# Mutational analysis of a minibinder against a YceI family protein

The target was a YceI family protein from a Flavobacteriaceae bacterium.

Target sequence: MLNNIQFHKNIALLLILGHGFVASAQTKTYKVDVEKSQIEFKVKHLGVLNVEGSFKGFEGSLIFSGKKLFKINSIIKAESIDTNDEKRDETLRDSVYFNVIQFPDISFNSSSIEYSEGSNSIKGILKIKNVERTIDIPFQLVLRNSGTHALIAETIVVRKEFGLDFGAMDALVGNKVKVRLEIVYSTN

Starting binder sequence: MLEKAVEAIEEFAELMEKRSGPLADFYNIQQKPPVDNPDENLDEDLDDDDIEQIKAFIEFFEKVKQ

The two are predicted to dock like this:
Amino acid sequence: MLNNIQFHKNIALLLILGHGFVASAQTKTYKVDVEKSQIEFKVKHLGVLNVEGSFKGFEGSLIFSGKKLFKINSIIKAESIDTNDEKRDETLRDSVYFNVIQFPDISFNSSSIEYSEGSNSIKGILKIKNVERTIDIPFQLVLRNSGTHALIAETIVVRKEFGLDFGAMDALVGNKVKVRLEIVYSTN
Amino acid sequence: MLEKAVEAIEEFAELMEKRSGPLADFYNIQQKPPVDNPDENLDEDLDDDDIEQIKAFIEFFEKVKQ
């Protein structure tokens, strides 16, 4: 009878436990391709007129577990706002609105990602200026005809929840900002 | 509702071209559409939130006319 059987059982158990916590899940990190991606928004002015714009400067990463998005983090440069009107963009950057000198970054960090029948959603914290809000972003992952991978999403941001208002002139601008995301991502 | 909103926008634009000051400056910088005809930017698919925004604009404009 081998006197060392119990000792070898303890070593084998330790090795199994060690391998167990190492073999959880494979993840892959992808970077946002800012030049192929778009962050677009639309808001009503004067009750019925659509004003469209975009943020041109941003970066982010997407972490996948298998084929499922597990985490997304992004930073948007508030100064990169572009509504195709230079004077409007200067006003939006100014201290009365985005105040880009004090608050250069708009950030989003996911908390959880839900995959359900007919609908996928990212829950996360959106920070604009000094205000954080939890938002839900319905999304789709697509493979384009060009062979590139993209995340497509549309959501609504309520600007006054972030203190983005125009004071006495606030009634001239819609409170709900419709946001459309086209996020192209690649390895490396 | 849509017809009243278009009329209010046209009347507001005429008023802002005759005025000076913070409201006219805000309109010429922030609100003035990029085209001569506001109908070109008009969103004809209105939901309940769009209707509430129209009501808010009309109420604001009624105060400005005073």
């Amino acid at each position: 009878m081998l006197n060392n059987i119990q000792f070898h059982k303890n070593i084998a158990l330790l090795l199994i436990l060690g391998h167990g916590f190492v073999a959880s899940a494979q993840t892959k990190t992808y970077k946002v391709d800012v030049e192929k991606s778009q962050i677009e928004f639309k808001v009503k002015h004067l009750g019925v007129l659509n004003v469209e714009g975009s943020f041109k400067g941003f970066e982010g990463s997407l972490i996948f577990s298998g084929k499922k998005l597990f985490k997304i983090n992004s930073i948007i440069k508030a100064e990169s706002i572009d509504t195709n009107d230079e004077k409007r963009d200067e006003t939006l950057r100014d201290s009365v609105y985005f105040n880009v000198i004090q608050f250069p970054d708009i950030s989003f960090n996911s908390s959880s990602i839900e995959y359900s029948e007919g609908s996928n959603s990212i829950k996360g914290i959106l920070k604009i200026k000094n205000v954080e809000r939890t938002i839900d972003i319905p999304f789709q992952l697509v493979l384009r005809n060009s062979g590139t991978h993209a995340l497509i999403a549309e959501t609504i941001v309520v600007r006054k929840e972030f203190g983005l208002d125009f004071g006495a002139m606030d009634a001239l601008v819609g409170n709900k900002v419709k946001v459309r995301l086209e996020i192209v991502y690649s390895t490396n | 509702m849509l017809e009243k909103a278009v009329e209010a926008i046209e009347e507001f634009a005429e008023l802002m071209e005759k005025r000076s000051g913070p409201l006219a400056d805000f309109y010429n910088i922030q609100q003035k559409p990029p085209v001569d005809n506001p109908d070109e930017n008009l969103d004809e698919d209105l939901d309940d939130d769009d209707i509430e925004q129209i009501k808010a604009f009309i109420e604001f404009f009624e105060k400005v006319k005073q």

All structures and effects on binding described here were predicted by computation, and none was measured in a laboratory.

## Trial 1

Ala5Leu and Ile9Thr in the binder's first helix were combined with Gln30Glu in its second. The parent, here the starting design, could not be placed reliably on the target, so its contacts were unknown. Modeling suggested that the binder lost affinity, and the mutations were discarded. The variant had no dependable pose either, leaving the decline unexplained.

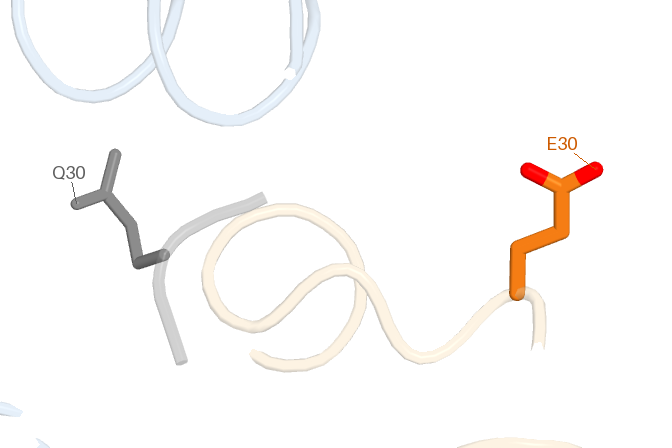
Gln30Glu, with the parent laid onto the variant's pose, the old side chain gray and the new one orange; target residues, blue in close-ups, are too distant to appear. In every panel, a dashed line is a polar contact in that particular model; the text follows the consensus of the predictions, so the two can differ.

## Trial 2

Ile9Val, Ile29Glu and Asp50Tyr altered one position in each of the binder's three helices, again with no known partners. This variant was predicted to underperform the parent in binding and was set aside. Its placement remained uncertain, so no contact could account for the result.

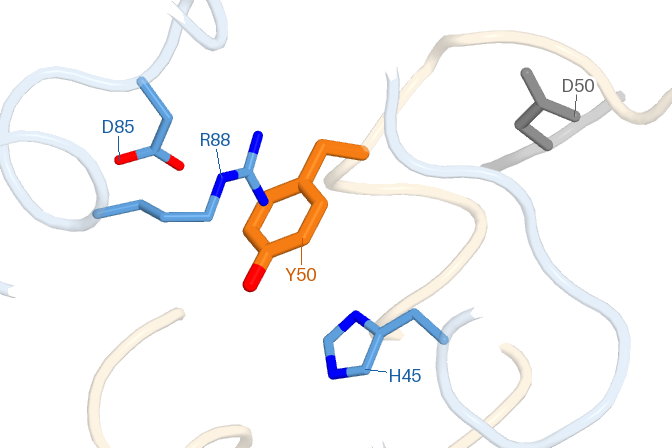
Asp50Tyr near target His45, Asp85 and Arg88, with the parent laid onto the variant's pose.

## Trial 3

Gln30Phe in helix 2 and Pro38Ile in the following loop replaced two residues whose contacts were undefined. The variant's predicted affinity was far higher than the parent's, and it became the new parent.

The binder now had a defined pose. Phe30 lay against target Arg88, Thr91, Leu92 and Phe166, with a backbone hydrogen bond to that arginine, while Ile38 met target Leu49. Burying nonpolar surface at two separate patches probably anchored the binder, although the two contributions could not be separated.

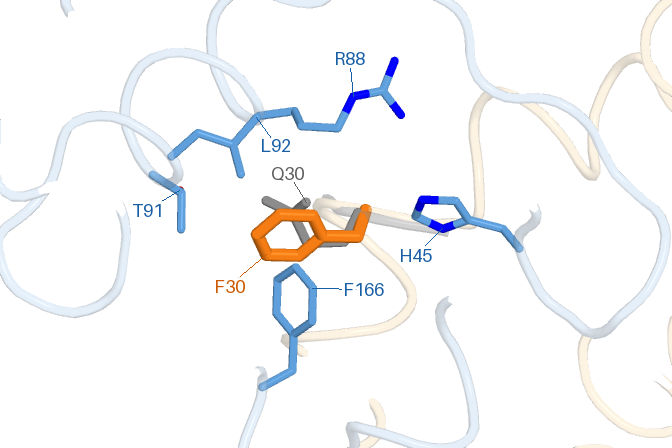
Gln30Phe with target His45, Arg88, Thr91, Leu92 and Phe166.

## Trial 4

Phe30Tyr added a hydroxyl to the ring beside target Leu92 and Phe166. In helix 3, Asp50Lys reversed a charge paired with target Lys44, and Ile54Asn replaced a side chain resting on target Gly47 and Val48. Relative to the parent, the modeled interaction was much weaker, and the mutations were rejected.

The variant no longer docked reliably. Repulsion from target Lys44 and the cost of burying polar groups were both plausible causes.

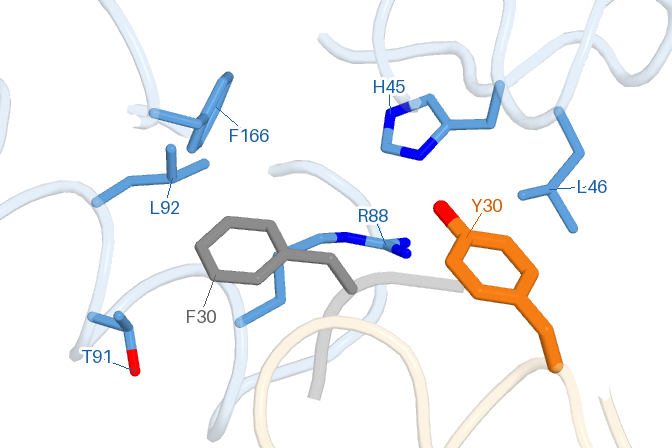
Phe30Tyr, laid onto the parent's pose, near target Arg88, Thr91, Leu92 and Phe166.

## Trial 5

Glu7Arg changed a helix 1 residue with no lasting target contact. Gln53Ser shortened a helix 3 residue that touched target Gly47 and Gly174 and hydrogen-bonded to the latter's backbone. Modeling indicated a large loss of affinity, so the parent was retained.

Ser53 only grazed the target. Elsewhere, Gln31 lost its hold on target Leu172 and Ala5 left target Val48, while Tyr27 reached target Leu46. These scattered changes suggested a shift of the binder that could not be assigned to either mutation.

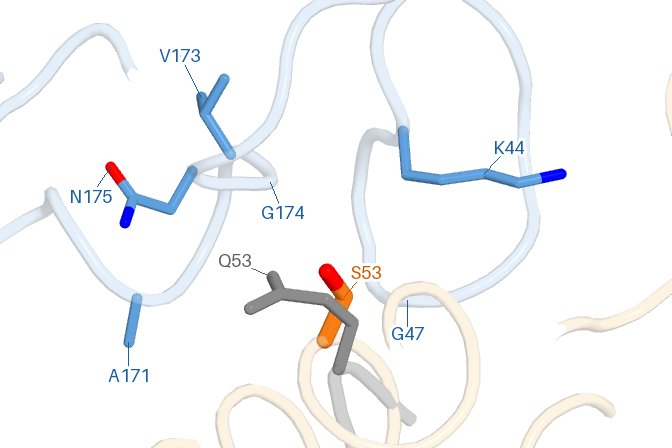
Gln53Ser with target Lys44, Gly47, Gly174 and Asn175.

## Trial 6

Asn41Asp altered a loop residue whose backbone paired with that of target Asn50, and Gln53Asp replaced the glutamine at target Gly47 and Gly174. The binder carrying both was predicted to fall far short of the parent and was not kept.

Asp41 preserved the backbone bond, but Asp53 scarcely reached the target, and Ile29 and Phe30 lost contact with target Arg88 and Thr91, respectively. Extra negative charge may have been unfavorable in an already acidic stretch of the binder.

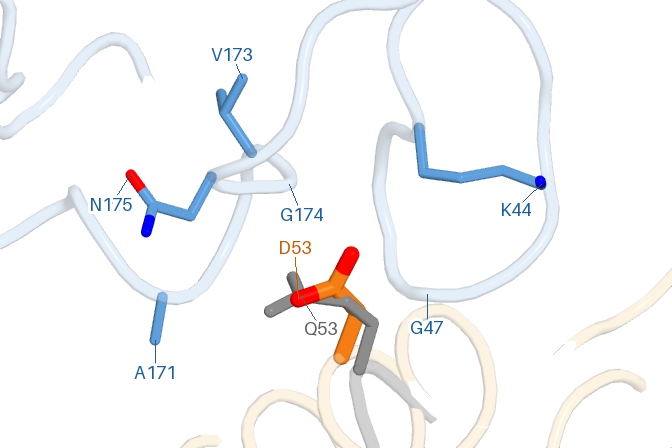
Gln53Asp with target Lys44, Gly47, Gly174 and Asn175.

## Trial 7

Gln53His and Ile54Tyr placed rings at adjacent helix 3 positions that together had covered target Gly47, Val48 and Gly174. The computed affinity was much lower than that of the parent, which stayed unchanged.

His53 spread onto target Lys44, Leu172 and Val173 and bonded to the backbone of target Gly47, while Tyr54 kept the isoleucine's partners. However, Leu2, Phe26 and Ile29 lost contacts with target Val48, Val173 and Arg88, respectively. Added bulk on helix 3 may have displaced the other helices.

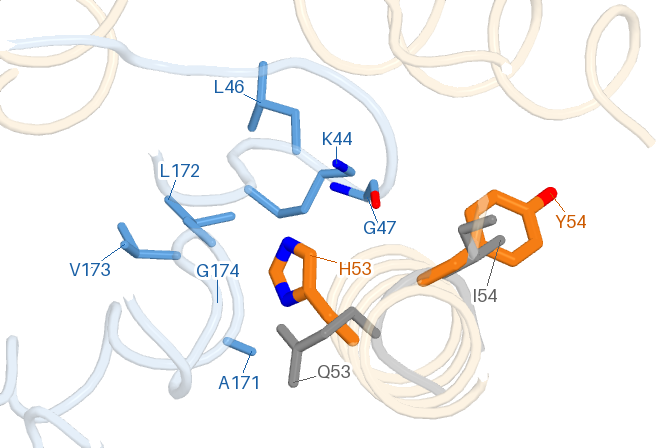
Gln53His and Ile54Tyr with target Lys44, Gly47, Leu172, Val173 and Gly174.

## Trial 8

Gln31Ser shortened a helix 2 residue that contacted target His45, Leu46 and Leu172 and bonded to the backbone of the last. Phe57Trp enlarged a helix 3 ring lying on the same two leucines. Together they made the predicted interaction far weaker than the parent's, and both were dropped.

Ser31 hydrogen-bonded to target His45 but no longer reached target Leu172. Trp57 retained both leucines, yet Pro34 and Ile38 came away from target Leu49. Serine may have been too short to span the two target loops, or tryptophan too large to fit without moving its neighbors.

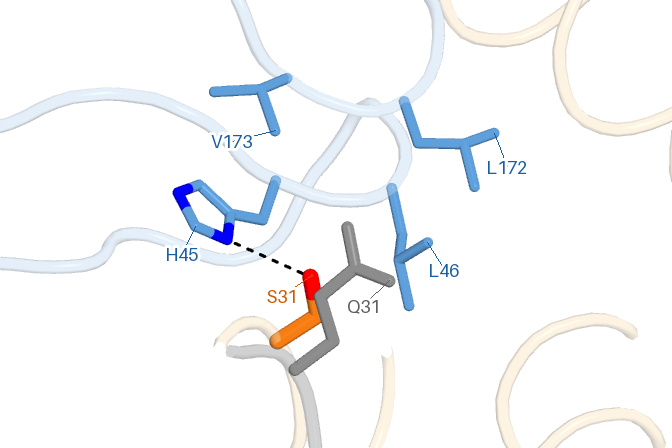
Gln31Ser with target His45, Leu46, Leu172 and Val173.

## Trial 9

Phe30Tyr and Phe57Tyr added hydroxyls to two rings, the first beside target Leu92 and Phe166, the second on target Leu46 and Leu172. Modeling suggested that the binder lost much of its affinity, and the parent stood.

No reliable pose remained, as in the earlier variant containing Tyr30. That recurrence pointed to a poorly tolerated hydroxyl in a largely nonpolar site, although Phe30Tyr was not tested alone.

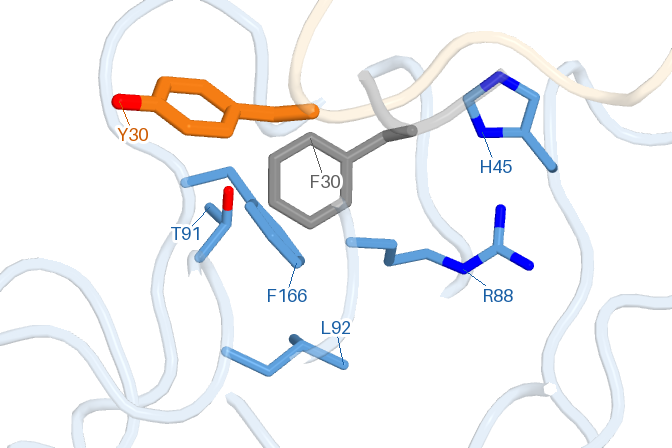
Phe30Tyr with target His45, Arg88, Thr91, Leu92 and Phe166.

## Trial 10

Phe30Met, Ile38His and Gln53Tyr changed the residues facing target Leu92, Leu49 and Gly174, respectively. This binder was predicted to bind far less well than the parent and was discarded.

Met30 kept the phenylalanine's partners, and Tyr53 formed hydrogen bonds to the backbone around target Gly47 and Leu172. His38, however, made no persistent contact, and Ile29 left target Arg88. The new polar bonds, which compete with water, apparently did not compensate for lost nonpolar packing.

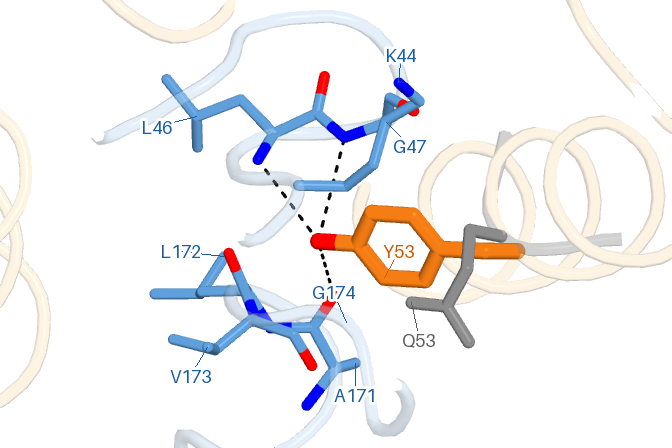
Gln53Tyr with target Leu46, Gly47, Ala171, Leu172 and Val173.

## Trial 11

Pro34Ala replaced a helix 2 residue touching target Leu49 and Val51. It came with Glu44Asp, at a loop position without a steady partner, and Gln53Ser, beside target Gly47 and Gly174. The variant's predicted affinity exceeded the parent's, and all three mutations were carried forward.

Ala34 kept only target Leu49, Ser53 merely brushed the two glycines, and Phe30 additionally reached target Tyr97. Removing a helical proline may have let helix 2 settle more favorably. Because Gln53Ser had also appeared in trial 5, the accompanying mutations evidently mattered, and the glutamine's hydrogen bond seemed dispensable.

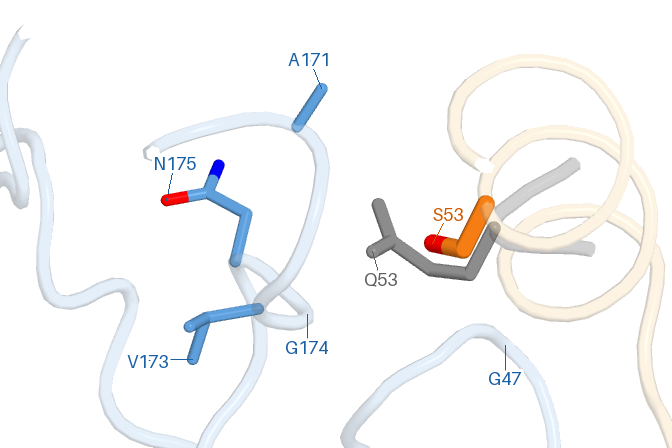
Gln53Ser with target Gly47, Val173, Gly174 and Asn175.

## Trial 12

Asp43Ser replaced a loop residue that formed a salt bridge with target Lys44 and a backbone pairing with target Val48. Phe61Leu changed a helix 3 residue with no regular target contact. Relative to the parent, the modeled interaction was stronger, and the variant became the parent.

Ser43 gave up the salt bridge but still touched the lysine and kept the backbone bond, while Leu61 remained out of contact. The contacts did not explain the gain, though reduced charge crowding in the acidic loop was one possibility.

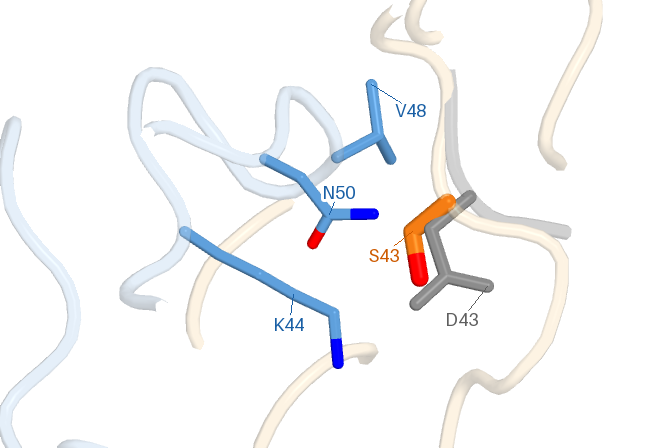
Asp43Ser with target Lys44, Val48 and Asn50.

## Trial 13

Leu2Ser in helix 1 and Leu46Trp in the loop replaced two binder leucines that met target Val48, the second also touching target Lys44. Modeling pointed to a sharp drop in affinity, and neither was kept.

Ser2 disengaged, and Trp46 held only the valine. Ala34 and Val35 also lost target Leu49, and Gln31 lost its bond to target Leu172. The nonpolar enclosure of this target strand had probably loosened.

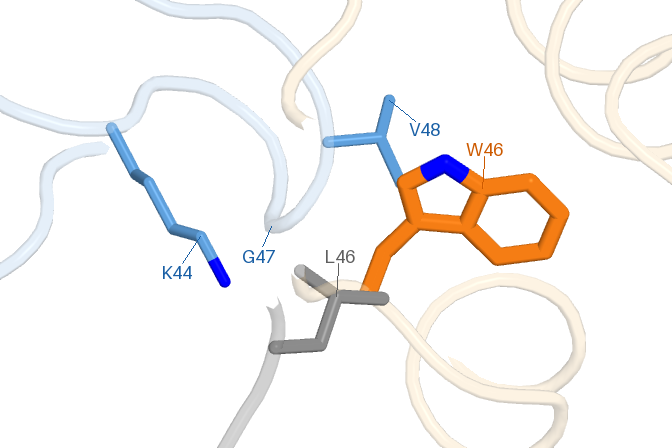
Binder mutation Leu46Trp with target Lys44, Gly47 and Val48.

## Trial 14

Phe30Lys replaced the ring beside target Leu92, Tyr97 and Phe166. Leu42Phe enlarged a loop residue on target Val48 and Leu49, and Phe60Leu reduced a helix 3 residue on target Leu172. The resulting binder was predicted to underperform the parent by a wide margin and was rejected.

It could not be positioned with confidence. A charge in the nonpolar site around binder position 30 was a likely cause, though the other mutations may have contributed.

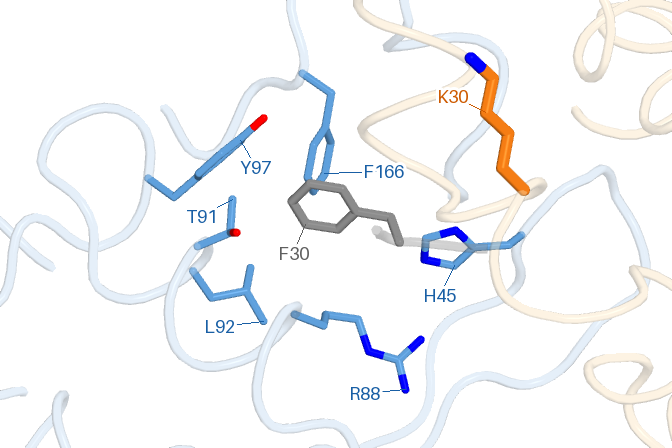
Phe30Lys, laid onto the parent's pose, near target Arg88, Leu92, Tyr97 and Phe166.

## Trial 15

Gln31Met and Val35Ala both lay in helix 2. The glutamine had hydrogen-bonded to target His45 and the backbone of target Leu172, and the valine had rested on target Leu49. The computed affinity was lower than that of the parent, which was retained.

Met31 lay against target His45, Leu46 and Leu172 without either hydrogen bond, and Ala35 hardly reached the target. The missing bonds, the thinner cover over target Leu49, or both could explain the decline.

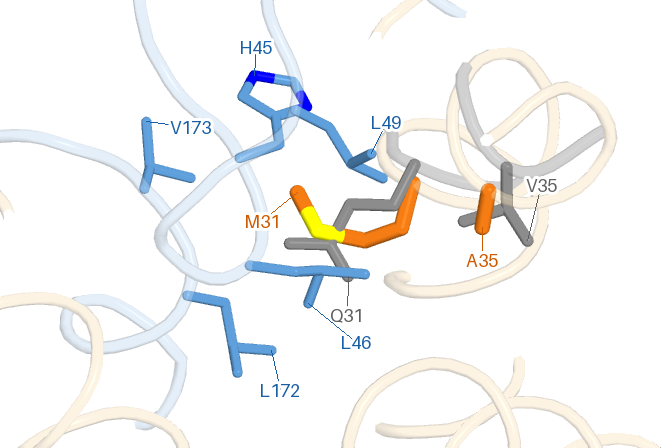
Gln31Met and Val35Ala with target His45, Leu46, Leu49 and Leu172.

## Trial 16

Ala34His changed a helix 2 contact with target Leu49, Asp45Asn a loop residue whose backbone bonded to target Lys44, and Phe57Val the ring on target Leu46 and Leu172. These mutations weakened the predicted interaction relative to the parent and were not adopted.

His34 exchanged target Leu49 for target Val51 and a hydrogen bond to target Arg88, while Asn45 lost the backbone bond. Neither Val57 nor Phe12 now reached target Leu172, so poorer burial of the target's leucines may have outweighed the new bond.

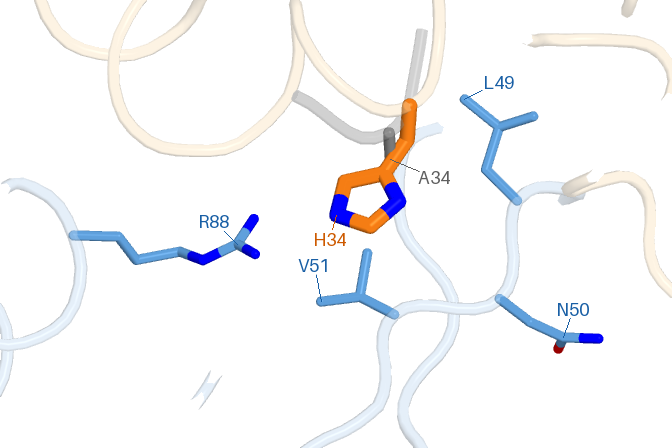
Ala34His with target Leu49, Asn50, Val51 and Arg88.

## The final design and the target's preferences

The best design arose in trial 12 and was predicted to bind far better than the start. It carried Gln30Phe, Pro34Ala, Pro38Ile, Asp43Ser, Glu44Asp, Gln53Ser and Phe61Leu.

Final binder sequence: MLEKAVEAIEEFAELMEKRSGPLADFYNIFQKPAVDNIDENLSDDLDDDDIESIKAFIEFLEKVKQ

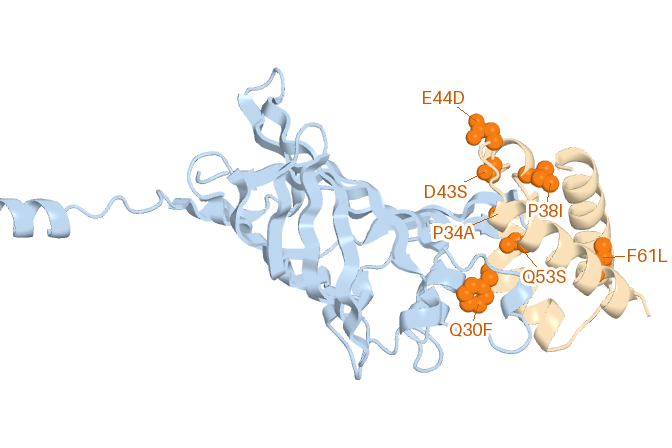
The final complex, with the target pale blue, the binder pale orange and side chains that differ from the start as orange spheres.

Because mutations always came in groups, preferences at single positions remained inferences. The predictions favored a largely nonpolar interface, with phenylalanine at binder position 30 against target Arg88, Thr91, Leu92, Tyr97 and Phe166. Aliphatic side chains surrounded target Val48 (binder Leu2, Leu42, Leu46 and Ile54) and target Leu49 (binder Ala34, Val35 and Ile38), while binder Phe12, Phe26, Phe57 and Phe60 covered target Leu172.

The favored polar contacts were binder Gln31 bridging target His45 and Leu172, backbone pairing of binder positions 41 and 43 with target Asn50 and Val48, and salt bridges from binder Asp49 and Asp50 to target Lys176 and Lys44, respectively. A small serine sufficed at binder positions 43 and 53.

The predictions argued against a hydroxyl or charge at binder position 30, a ring or acid at 53, replacement of Gln31 or Phe57, and polar or oversized substitutes for the aliphatic residues around target Val48 and Leu49, even when the variant gained new hydrogen bonds.